Scientist: The target is the hypersensitive response-inducing protein from Colletotrichum: MHFTTATAGLLALAATASATSVVGTIKLFYDPASNCTGTPVPFEGTGKSLDVPSDYLNQCQLVPPAVDNHTYERFSATGLIPRFSFELYTDADCQDLATNASNVCVSDVVSYIARLA

The starting nanobody is: DVQLVESGGGLVQAGGSLRLSCAASGFTFSDYDMYWGRQAPGKGREWVSFILAGDGGAAYASSVKGRFTISRDNAKNTLYLQMNNLKPEDTALYYCAKLTKGMNVSSASWGQGTQVTVSS

Colleague: All structures and outcomes here are computed predictions, plausible but never measured.

Scientist: The binder's L52, in CDR2, rests against target P65. Tell me what L52→M does to affinity.

Colleague: Raises it, in the prediction. M52 touches both P64 and P65 of the target, probably because its longer, flexible chain can lie across both proline rings. This variant becomes the running best.

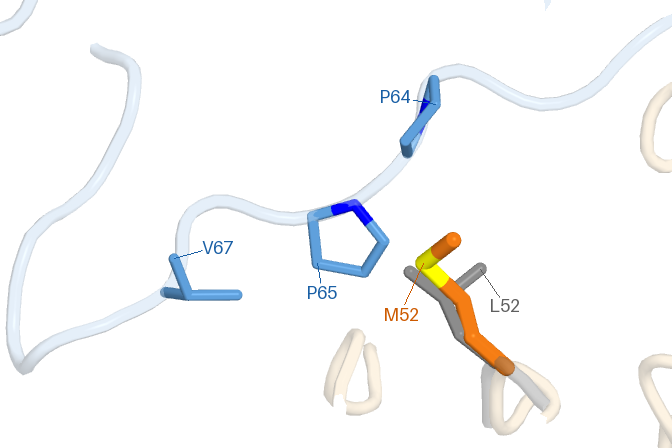
L52→M near target P64, P65 and V67, with the old side chain gray, the new one orange and target residues blue. Here and below, any dashes link polar atoms that lie close in one sampled model; the text follows the consensus of the predictions, so the two can differ.

Scientist: In CDR3, N104 hydrogen-bonds to target Q59 and lies against Q59 and Q61. Would ordering N104→L give me a better binder?

Colleague: No, a far worse one is predicted, with no reliable bound arrangement. Leucine's side chain cannot hydrogen-bond, so it likely suits those glutamines poorly.

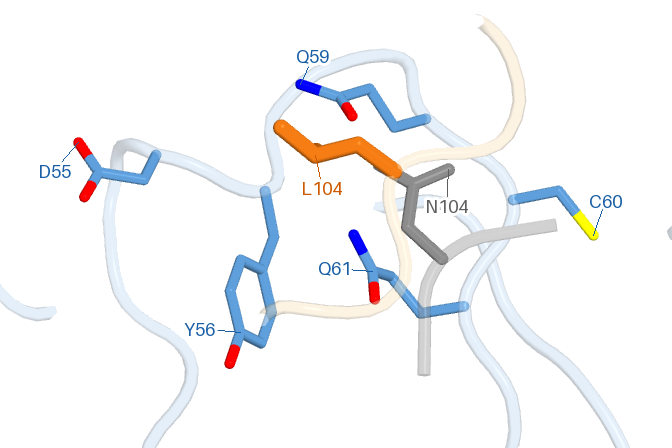
N104→L overlaid on the earlier pose, near target Q59 and Q61.

Scientist: CDR3's M103 pairs its backbone with that of target L62 and touches L62 and P64. If the running best acquires M103→G, which way would binding move?

Colleague: Sharply downward, most likely, and the model finds no convincing placement. Glycine could still make the backbone bond, so the loop, in this particular sequence, may depend on methionine for its shape.

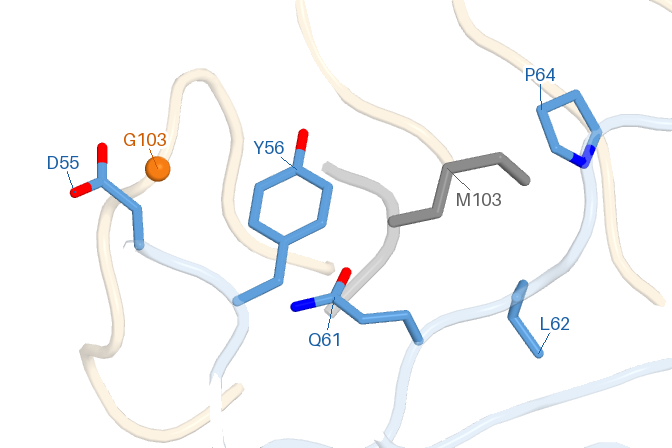
M103→G overlaid on the earlier pose, near target L62 and P64.

Scientist: CDR2's F50 nestles among target L62, P65, A92 and V110, while CDR3's G102 grazes target Y56 and Q61. Is binding enhanced by F50→M with G102→L?

Colleague: No, predicted binding is greatly diminished, with no dependable structure. Losing the ring or crowding the loop could be responsible; this pair cannot separate them.

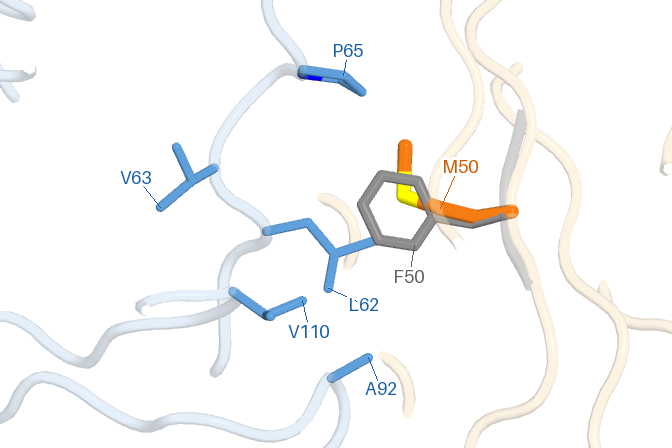
F50→M overlaid on the earlier pose, among target L62, P65, A92 and V110.

Scientist: Y35, in CDR1, hydrogen-bonds to target D93. Is Y35→R tolerated without loss of affinity?

Colleague: Yes, with predicted affinity about unchanged. R35 forms a salt bridge with target D93 and a hydrogen bond to the backbone of A92, and binder D55 now meets target V67. The cost of stripping water from arginine may offset these gains. The running best keeps Y35.

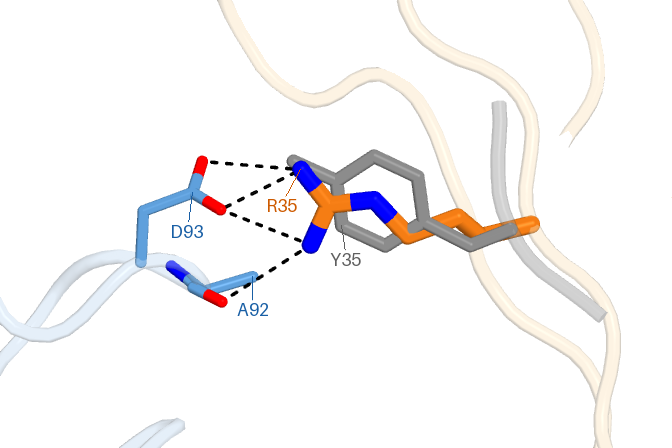
Y35→R beside target A92 and D93.

Scientist: Back at binder M103, against target L62 and P64, tell me what M103→I does to affinity.

Colleague: Lowers it greatly in the model, leaving the binder's placement uncertain. Isoleucine branches right beside the backbone, which may hinder pairing with target L62.

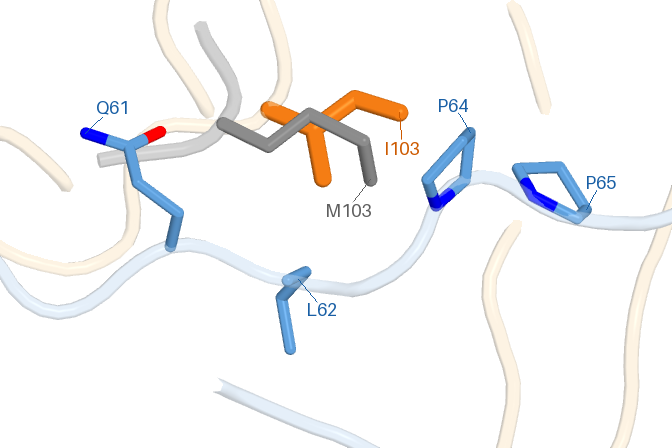
M103→I near target Q61, L62 and P64.

Scientist: Binder G102 skims target Y56 and Q61, and binder N104 bonds to target Q59. Would ordering G102→I with N104→H give me a better binder?

Colleague: No, expect a far worse one, with no trustworthy complex. Isoleucine may crowd the turn, or histidine may replace the small amide poorly.

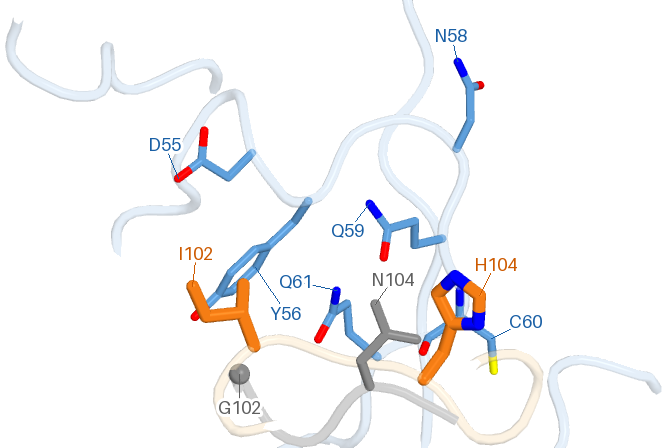
G102→I and N104→H overlaid on the earlier pose, near target Y56, Q59 and Q61.

Scientist: Suppose the running best acquires M103→Y, replacing the methionine on target L62 and P64. Where would binding go?

Colleague: Far downward, most likely. No clear binding mode emerges; perhaps a rigid ring cannot fit where methionine bends.

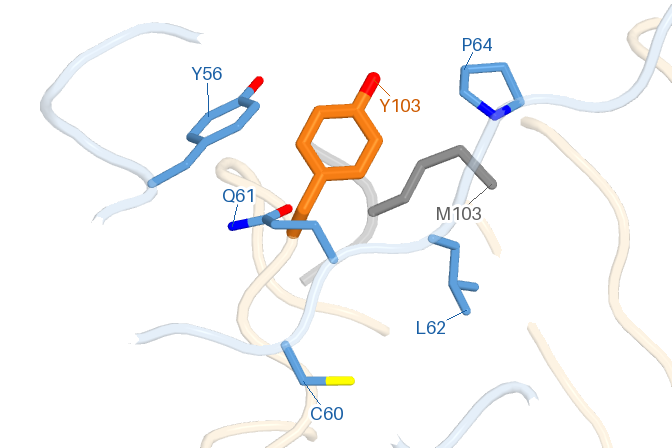
M103→Y overlaid on the earlier pose, near target Q61, L62 and P64.

Scientist: Binder F50 contacts target L62, P65, A92 and V110. Is binding enhanced by the F50→Y variant?

Colleague: No, it is predicted to be diminished. Y50 keeps target L62 and V110 and hydrogen-bonds to the backbone of V63, but loses P65 and A92. Binder M52 also leaves target P64. Accommodating the hydroxyl seems to cost more packing than the bond repays.

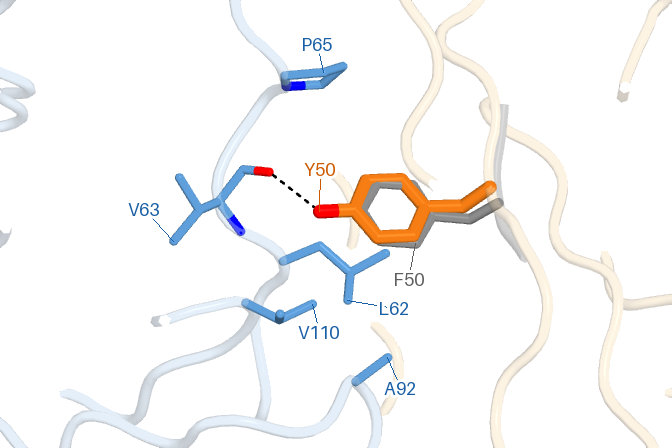
F50→Y among target L62, V63, P65, A92 and V110.

Scientist: Binder Y35 bonds to target D93. CDR3's V105 pairs backbones with target C60 and touches C60 and L62. Is Y35→E with V105→N tolerated?

Colleague: No, much of the predicted affinity is lost, along with any credible placement. Glutamate may repel target D93, and asparagine may suit the nonpolar L62 poorly, but neither edit is isolated.

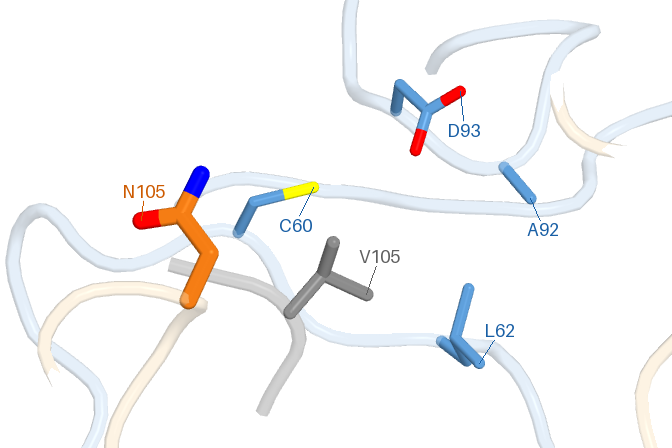
V105→N overlaid on the earlier pose, near target C60 and L62.

Scientist: Tell me what F50→L does to affinity, given the binder ring's contacts with target L62, P65, A92 and V110.

Colleague: Lowers it steeply, by prediction, and the complex is poorly defined. Leucine is hydrophobic too, but probably too small to span this patch.

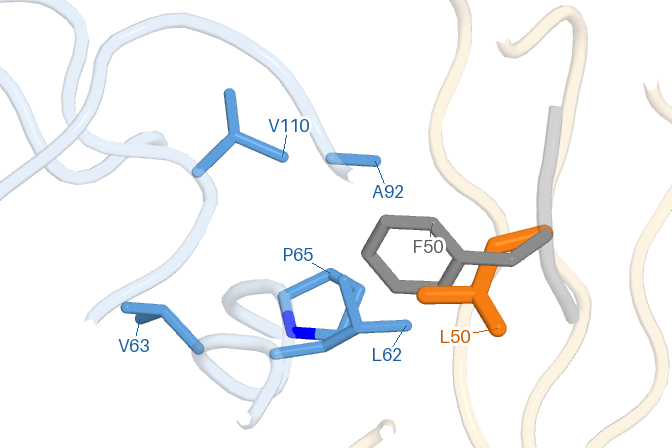
F50→L overlaid on the earlier pose, among target L62, P65, A92 and V110.

Scientist: Binder V105 sits against target C60 and L62. Would ordering V105→T give me a better binder?

Colleague: No, a roughly equivalent one is expected. T105 keeps the backbone bond to target C60 and the contact with L62, though it no longer packs against C60. Its valine-like shape probably suffices. V105 stays.

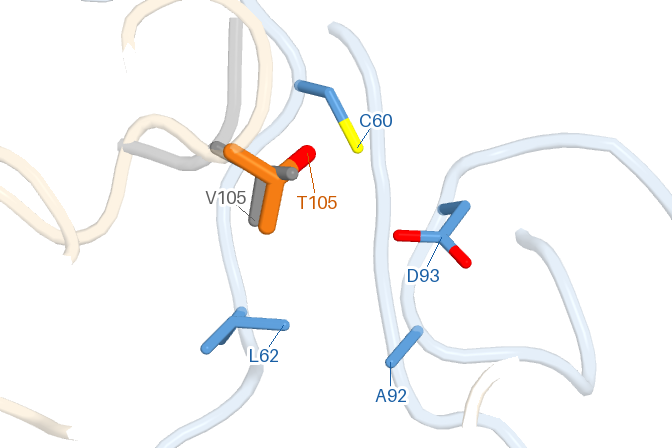
V105→T beside target C60 and L62.

Scientist: CDR2's G57 just brushes target P65, and CDR3's T100 has no lasting target contact. With G57→A and T100→G, which way would binding move?

Colleague: Upward, most likely. A57 settles against target P65, while G100 still makes no consistent contact. The added methyl may improve packing, or glycine may relax CDR3; the credit cannot be divided. Both edits join the running best.

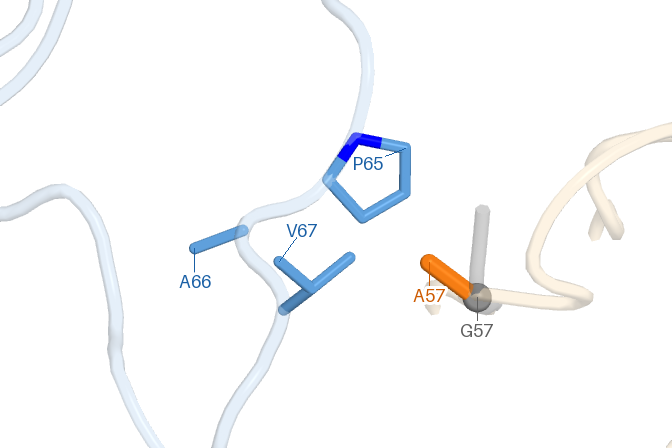
G57→A near target P65, A66 and V67.

Scientist: Binder G102 lightly touches target Y56 and Q61. Is binding enhanced by G102→V alone?

Colleague: No, modelled binding is greatly diminished, with no secure placement. This position probably needs glycine's small size or unusual backbone angles.

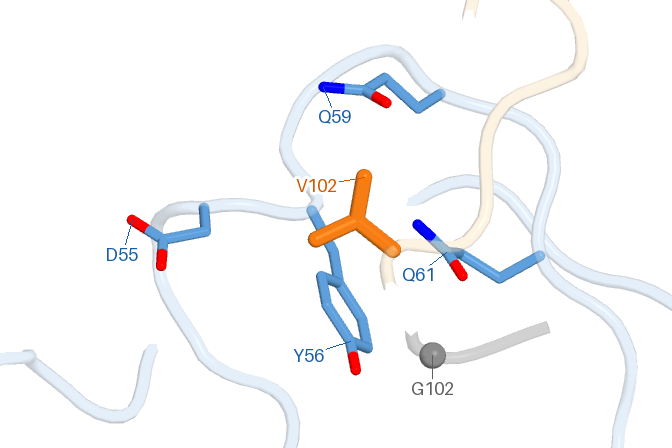
G102→V overlaid on the earlier pose, near target Y56 and Q61.

Scientist: Binder M103 still bonds to target L62 and touches L62 and P64. With A57 and G100 now in the binder, is M103→G tolerated?

Colleague: Yes, and predicted affinity even improves, so it enters the running best. G103 gives up the side-chain contacts but keeps the backbone bond. Binder L99 gains packing against target L62, and binder Y35 against target D93. The same edit fares badly without A57 and G100; perhaps the nearby G100 lets the loop settle differently.

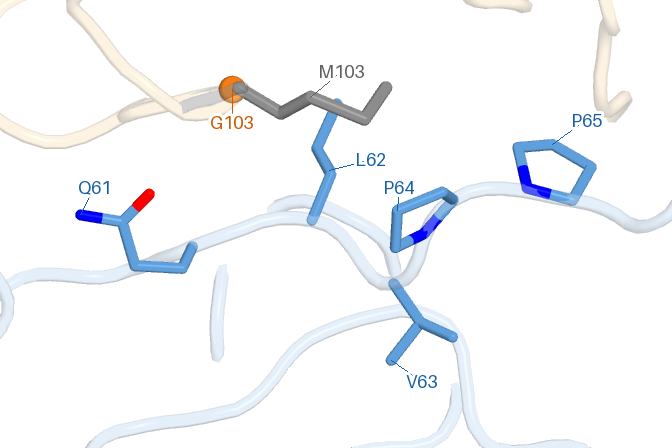
M103→G near target Q61, L62 and P64.

Scientist: CDR3's L99 leans on target L62. Tell me what L99→Q does to affinity.

Colleague: Lowers it heavily in the prediction, and no reliable complex forms. A polar amide is likely a poor substitute in a contact between two leucines.

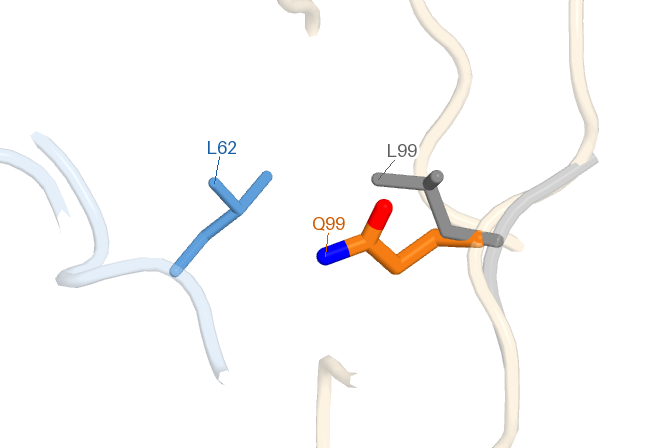
L99→Q overlaid on the earlier pose, beside target L62.

Scientist: Binder L99 meets target L62, and binder G102 grazes target Y56, Q61 and L62. Would ordering L99→H with G102→Q give me a better binder?

Colleague: No, a far worse one, according to the model, which cannot place it with confidence. Added polarity at 99, added bulk at 102, or both could explain it.

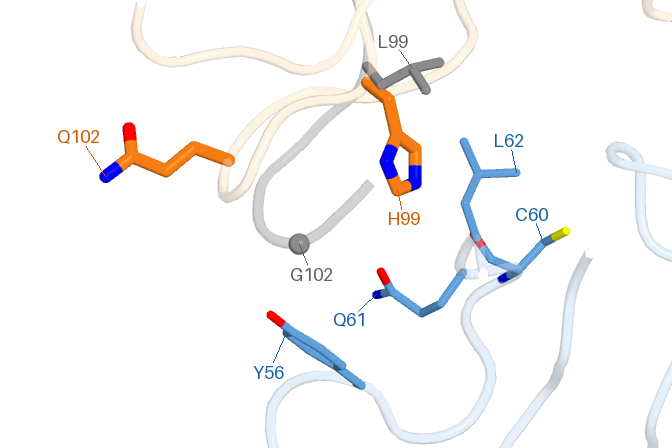
L99→H and G102→Q overlaid on the earlier pose, near target Y56, Q61 and L62.

Scientist: CDR1's D33 has no regular target contact, and binder G103 pairs backbones with target L62. If the running best acquires D33→I and G103→I, where would binding go?

Colleague: Far downward, most likely. I33 reaches target L62, but I103 loses the backbone bond and only skims target C60 and Q61. Binder D55, N104 and S106 lose their packing against target V67, Q61 and Q59, respectively. Branching at 103 is the likelier cause, given M103→I, though I33 may contribute.

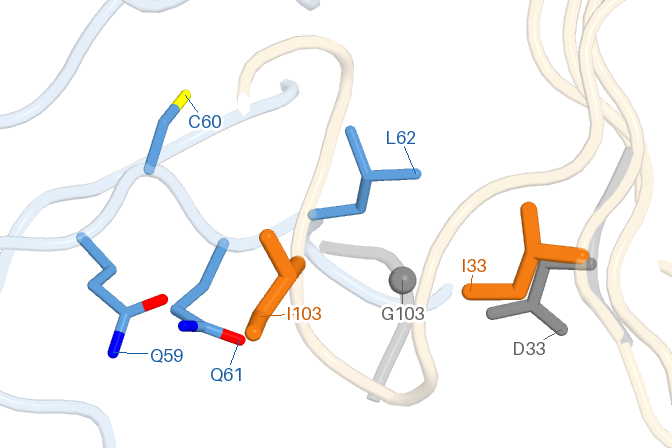
G103→I and D33→I near target C60, Q61 and L62, with the old binder overlaid on the new pose.

Scientist: Which design is best overall?

Colleague: The one carrying L52→M, G57→A, T100→G and M103→G, predicted to bind far better than the start: DVQLVESGGGLVQAGGSLRLSCAASGFTFSDYDMYWGRQAPGKGREWVSFIMAGDGAAAYASSVKGRFTISRDNAKNTLYLQMNNLKPEDTALYYCAKLGKGGNVSSASWGQGTQVTVSS

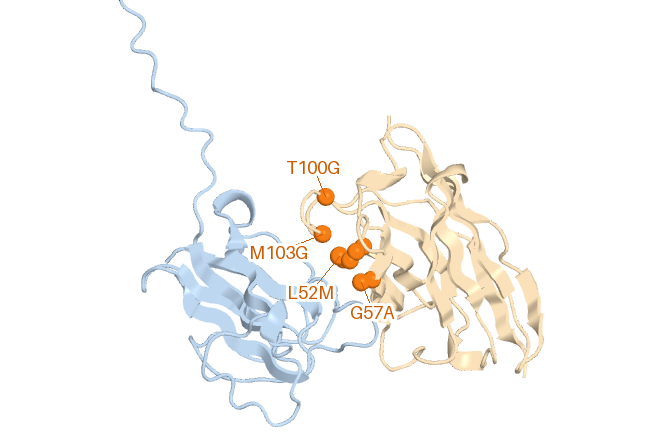
The final complex, with the target pale blue, the binder pale orange and side chains that differ from the start as orange spheres.

Scientist: What does this target want from a binder?

Colleague: The predictions favor a CDR3 that hydrogen-bonds to the backbone of a target loop, with binder G103 meeting target L62, and binder V105 and S106 meeting target C60. In the binder, they prefer glycine at 102, asparagine at 104 and valine or threonine at 105. Glycine at 103 helps only in the design carrying A57 and G100.

They also favor nonpolar cover: binder F50 and L99 on target L62, binder M52 and A57 by the target's prolines, and framework W47, never varied here, against target D91, A92 and V110. Target D93 suits a hydrogen-bond donor, tyrosine or arginine, at binder position 35. They argue against replacing the binder's F50, making 99 polar, enlarging 102, putting isoleucine or tyrosine at 103, or putting leucine at 104.